The target was a bacterial mRNA interferase.

Target sequence: MEIKRGEVYTVDLIEKDAKGMEISKKRPAVVVQADEWNKRLPSTIVVPTTSYRPTYVSAGTVVLGEGEINLEKDSTLLFSQMRSIDKGRLEKRVGKVSAGKMKEIDKALSLTLGLTPLD

Starting minibinder sequence: MTYQEYLEFKRELFELVLNNPEFQKYMGIILEKNSDGDLYDLVLEYAMFKVIEAASKVRKEKMSEKEAKEVGKEYIEEIVEAAKELAEELSQ

This is the structural model for those sequences.
């Protein structure tokens, strides 16, 4: 299966609960790795989602709206939690972000990685 | 300010946020009340981007060291207040 940058998948993530035990969590995540590498590597790079709350919006915040892709609720991208994952961990394709949303994501990635200052 | 000075201001301001005793208190409450960590991560990422906003403002407006410290203080207060509001909501 060919995975493309800007596509959103449900991803099975391993996280720790309050007791430090590993648990499996499934949540939407956006593929941000370039397609040249998506074609060649067994892994990709994703940015996971978390709950959207309007109070916590800033210059780098990117929200995936319910009406933009097939999500159950509005979600905020967690750029600080971007990670490399095996492609086998990508489950259901939810959709693909718009070109405009991808520009917001690119800006947030650059800010998160320290590549550019905020305009 | 040079780009190197911008990076240094950003790093220092973020350290001040993370080491702020009130911030630590409220983030601890958030993590305790929301055990999957989603809300903790949300507020932390918000704080990171607010620090970037502060650093960009200082750079763009070519602020003096004194003016930059005042902006940093304002942003720390805003970030801490945001964490406090969520901690209080989760404690109700």

All structures and binding effects were predicted by computer, not measured.

The Y46F mutant was predicted to be neutral relative to the starting design, which remained the incumbent. In binder helix 3, either ring lay against target Y56, V57 and S58, suggesting that the tyrosine hydroxyl added little.

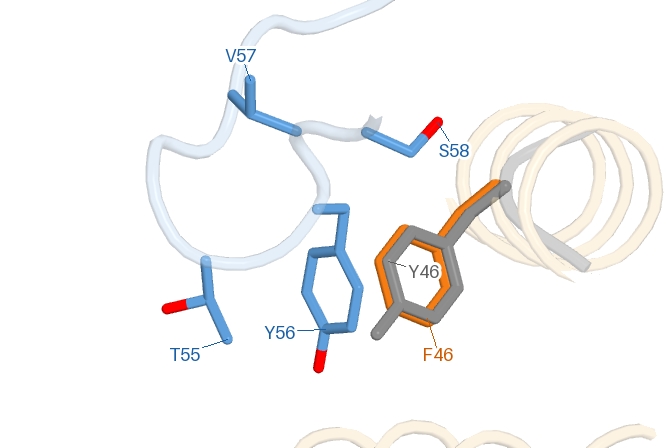
Y46F is shown with the old side chain in gray, the new in orange, and target T55, Y56, V57 and S58 in blue. In every panel, a dashed line is a polar contact in that particular model; a bond that most other predictions lack is treated as absent in the text.

Y6W, in binder helix 1, came out level in the prediction. The tyrosine had rested against target P117, whereas tryptophan only grazed target L118, so the larger ring apparently found little extra surface to cover.

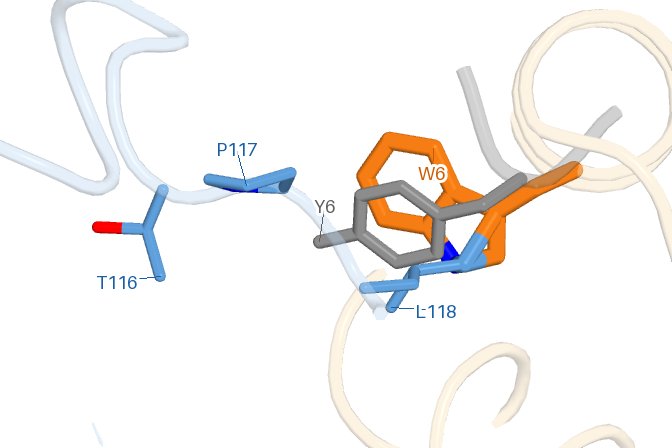
Y6W is shown beside target T116, P117 and L118.

Y6H was predicted to be harmless, but no improvement. Histidine traded target P117 for L118, and binder R59 met target D119. Position 6 seemed tolerant of different rings, and the tyrosine stayed.

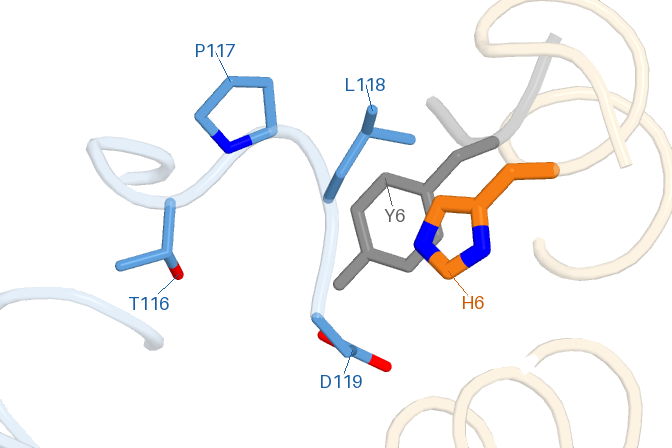
Y6H appears with target residues T116 through D119.

E45K+E89D was far less likely to bind, by the model. Binder E45, in helix 3, had hydrogen-bonded to target S80 and the backbone of F79 and S80, while E89, in helix 4, had formed a salt bridge with target R53. The mutant could not be placed reliably, leaving its contacts unknown. Lysine cannot accept hydrogen bonds as glutamate does, a plausible cause, though neither swap was tried alone.

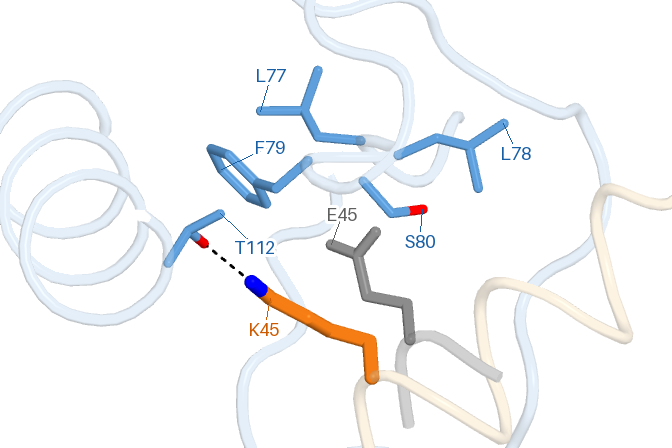
E45K is drawn near target L78, F79 and S80.

With F49G, in binder helix 3, predicted affinity increased greatly, and this mutant became the incumbent. The phenylalanine had pressed against target G60, F79 and L111; glycine merely brushed target S58 and A59. Elsewhere, binder Y3 gained a hydrogen bond to the target T116 backbone, and binder D41 gained a salt bridge to target R27 and a hydrogen bond to Q81, although binder E45 lost its packing against target F79. Glycine usually destabilizes a helix, but removing a bulky ring may have let the surrounding interface settle more closely.

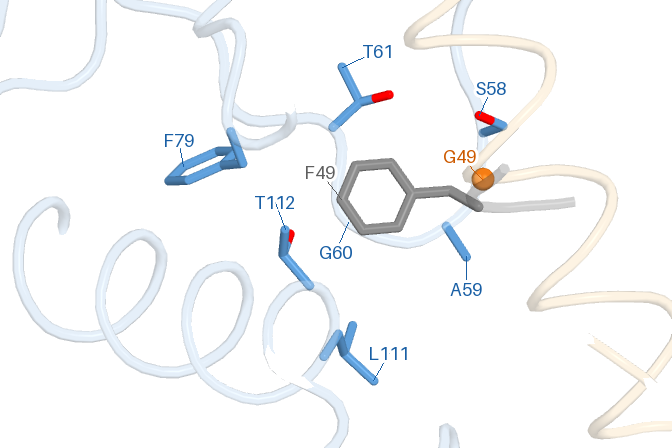
F49G is shown among target S58, A59, G60, F79 and L111.

Y46H came out behind the new incumbent in the prediction. Histidine kept this position's backbone hydrogen bond to target S58 and its contact with Y56 and V57, but no longer packed against S58. Since phenylalanine had been tolerated earlier, the site probably preferred a larger, less polar ring than histidine's.

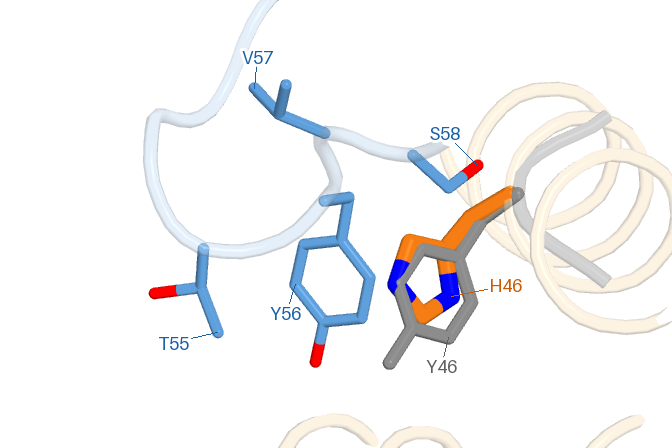
Y46H appears alongside target Y56, V57 and S58.

K60E+L86N was predicted to be strongly deleterious. Binder position 60, in helix 3, had no stable contact before or after. In helix 4, L86 had lain against target Y56, whereas asparagine hydrogen-bonded to target T55. The binder shifted, gaining contacts elsewhere, but its Y3 lost hydrogen bonds to the target G114 and T116 backbone. Removing a nonpolar neighbor of target Y56 may have been responsible, though the charge reversal could also have contributed.

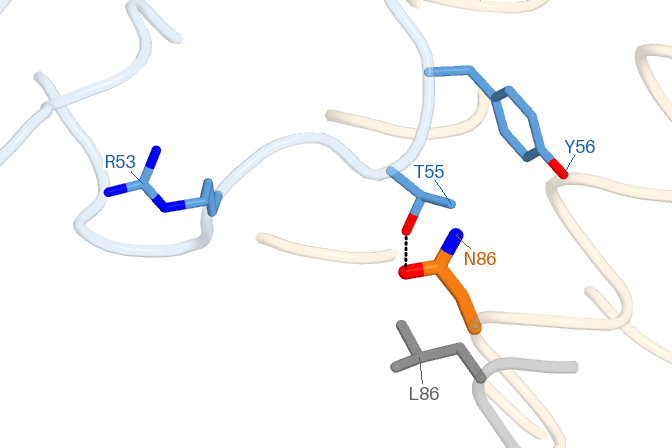
L86N is drawn with target R53, T55 and Y56.

For D41Y+E45G, both in binder helix 3, predicted affinity decreased sharply. D41 had engaged target R27, L78 and Q81, while E45 had held target L78 through S80. Tyrosine instead leaned on target S80, and glycine scarcely reached S58 and G60. The binder moved, and its Y3 again lost its hydrogen bonds to the target backbone. Removing both carboxylates probably dismantled a polar network that positioned the helix.

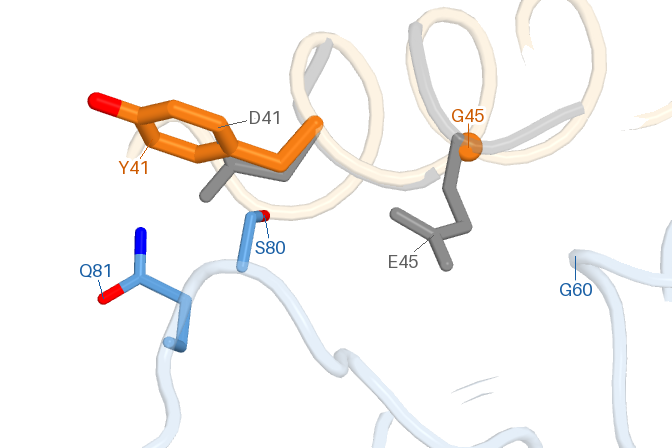
D41Y+E45G is shown near target G60, S80 and Q81, with the old binder overlaid on the new pose.

K10R, in binder helix 1, was predicted to be beneficial and joined F49G in the incumbent. Lysine had only skimmed target L111 and G114; arginine hydrogen-bonded to the backbone of target L111 and T112, and binder L7 came to rest against target G114. Arginine's longer reach and broad hydrogen-donating tip likely suited the backbone carbonyls of this target helix.

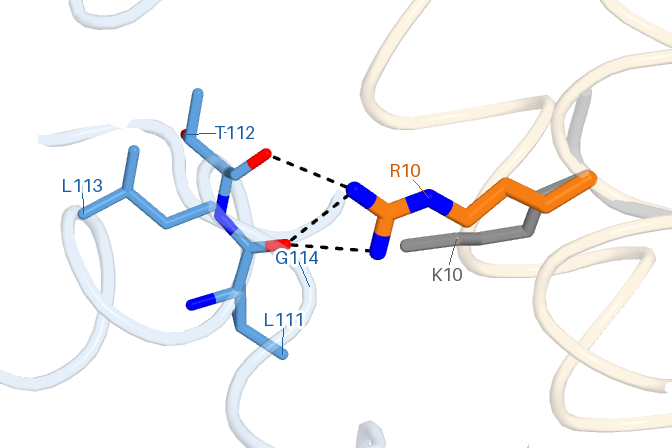
K10R appears beside target residues L111 through G114.

Y3F+M48F came out ahead in the prediction, and both swaps were carried forward. In binder helix 1, F3 gave up the tyrosine's hydrogen bonds but added target L115 to its packing against G114, T116 and P117. In helix 3, F48 lightly touched target T112, where methionine had made no lasting contact. Binder K60 also reached target D119, while binder R10 lost its bond to target T112 and binder D41 its salt bridge to target R27. Better nonpolar packing may have outweighed the polar losses, but neither swap could be credited alone.

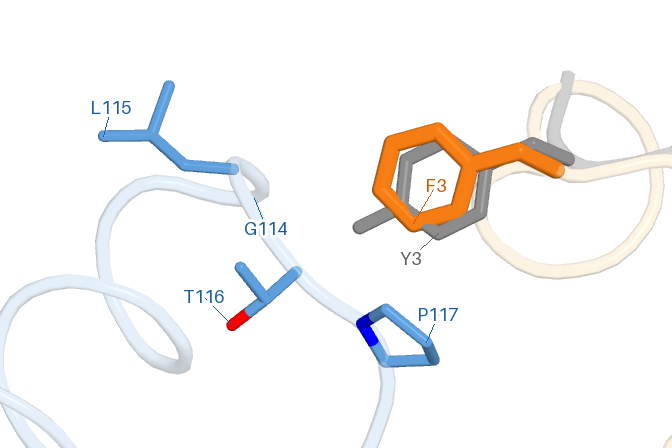
Y3F is drawn against target G114, L115, T116 and P117.

E85D, in binder helix 4, left predicted affinity essentially unchanged and was not kept. Both acids made only glancing contact with target Y56, so shortening the side chain presumably had little to disturb.

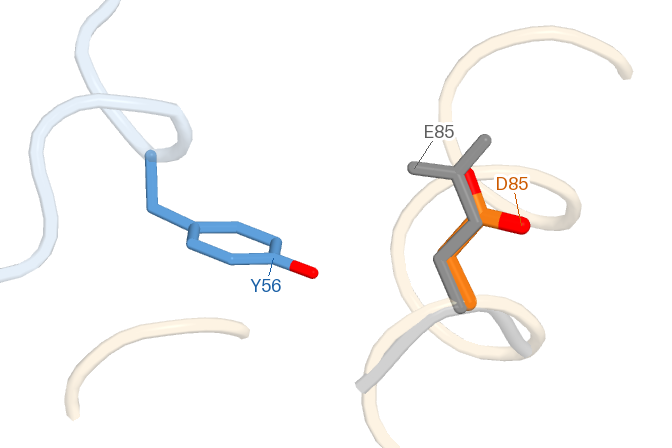
E85D is shown next to target Y56.

E45M was predicted to be very harmful. Methionine preserved contact with target L78 but lost the hydrogen bonds to F79 and S80. Binder F3 also lost its packing against target G114, L115 and T116, and new contacts from binder D36 and D38 did not compensate. This single swap suggested that position 45 needed its polar tip, not simply a side chain of similar length.

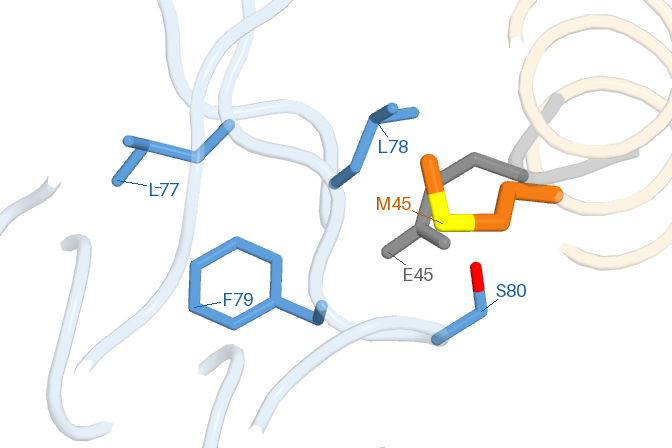
E45M appears with target residues L77 through S80.

By the model, A82N was about as likely to bind as the incumbent, which stood. This residue in binder helix 4 lost its packing against target Y56 but kept its backbone hydrogen bond there, an interaction that need not depend on the side chain.

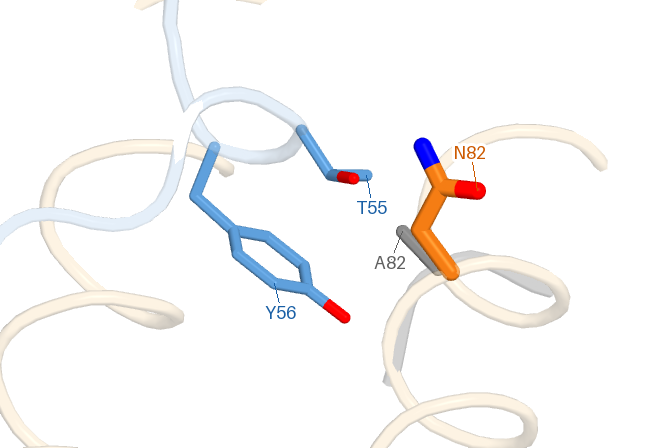
A82N is drawn beside target T55 and Y56.

K60R was neutral in the prediction and was not adopted. The binder's lysine had touched target D119, whereas arginine found no consistent partner, implying that this contact mattered little.

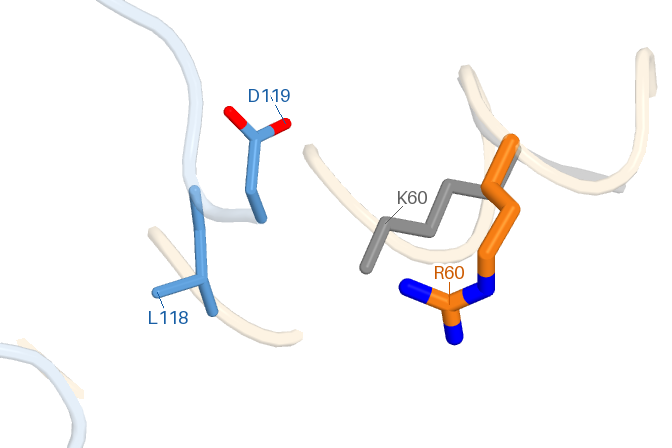
K60R is shown near target L118 and D119.

L7K+E53F fell far behind in the prediction. In binder helix 1, lysine retained leucine's contact with target G114. In helix 3, phenylalanine lay against target S58, A59 and L118 but could not reproduce glutamate's hydrogen bond to the A59 backbone. Binder F3 also lost touch with target G114. The missing bond or the new charge at position 7 might have been costly; the paired swaps left this unresolved.

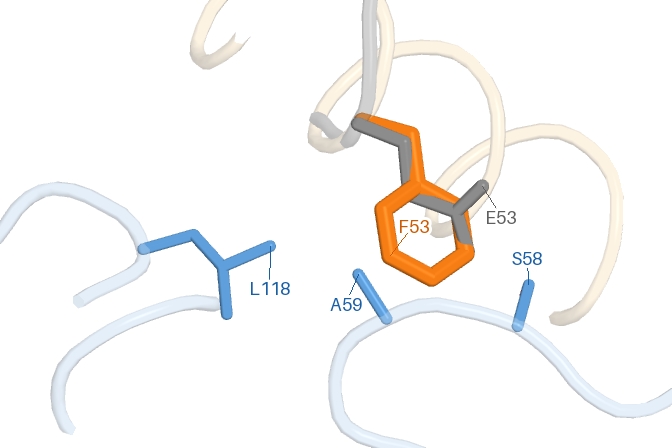
E53F appears among target S58, A59 and L118.

L42F, in binder helix 3, decreased predicted affinity. Phenylalanine met the same target residues as leucine: T50, R53, Y56 and T76. Despite some gains elsewhere, however, binder D38 lost its backbone hydrogen bond to target T50, and target Y56 lost both its packing with binder V43 and its hydrogen bond with binder A82. The larger ring may have crowded a site that leucine already filled.

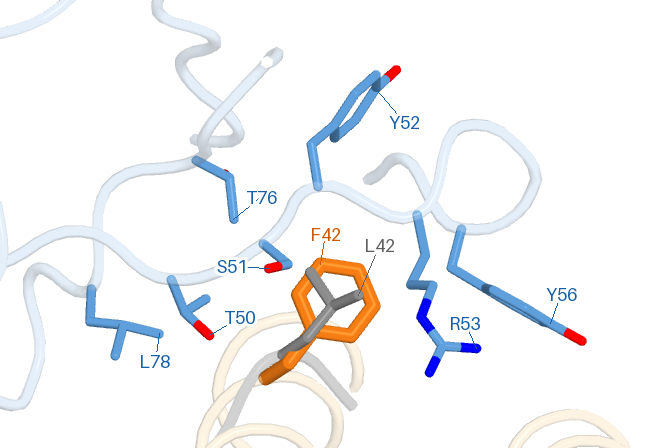
L42F is drawn with target T50, R53, Y56 and T76.

E45T made the design much less likely to bind, by the model. Threonine still hydrogen-bonded to target S80, but lost the bonds to the F79 and S80 backbone and the contact with L78. It was probably too short to span the gap, so polarity alone appeared insufficient.

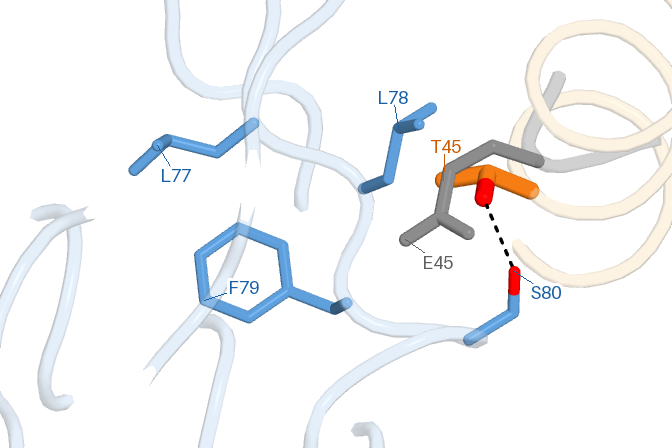
E45T is shown alongside target L78, F79 and S80.

The best design overall was Y3F+K10R+M48F+F49G, which came out far ahead of the start in the prediction and had a confidently modelled interface.

Final sequence: MTFQEYLEFRRELFELVLNNPEFQKYMGIILEKNSDGDLYDLVLEYAFGKVIEAASKVRKEKMSEKEAKEVGKEYIEEIVEAAKELAEELSQ

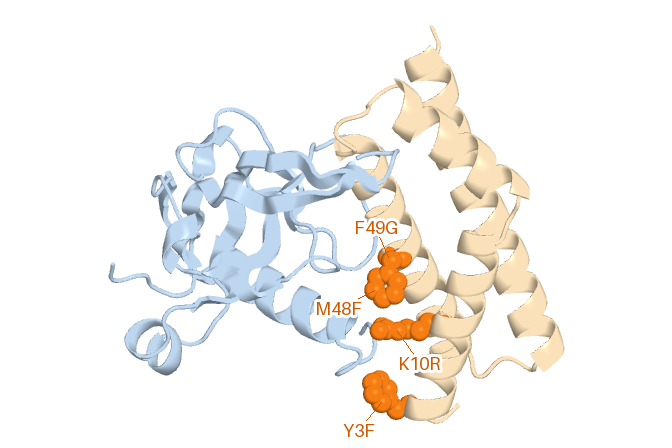
The final complex is shown with the target in pale blue, the binder in pale orange, and side chains that differ from the start as orange spheres.

For this target, the predictions favored an interface built around binder helix 3, with glutamate at position 45 reaching the target F79 and S80 backbone; every mutant that replaced it fell far behind. They favored glycine over phenylalanine at 49, leucine over phenylalanine at 42, and tyrosine or phenylalanine over histidine at 46, beside target Y56 through S58. Binder D41, E53 and L86 also seemed worth preserving, although each was changed only alongside another residue.

In binder helix 1, the model preferred arginine at 10 for the target L111 backbone and, together with F48 in helix 3, phenylalanine at 3 against target G114 through P117. Binder positions 6, 60, 82 and 85 tolerated the single swaps tried without benefit. Above all, the predictions argued against crowding the middle of the interface or replacing the acidic side chains that reached the target's backbone.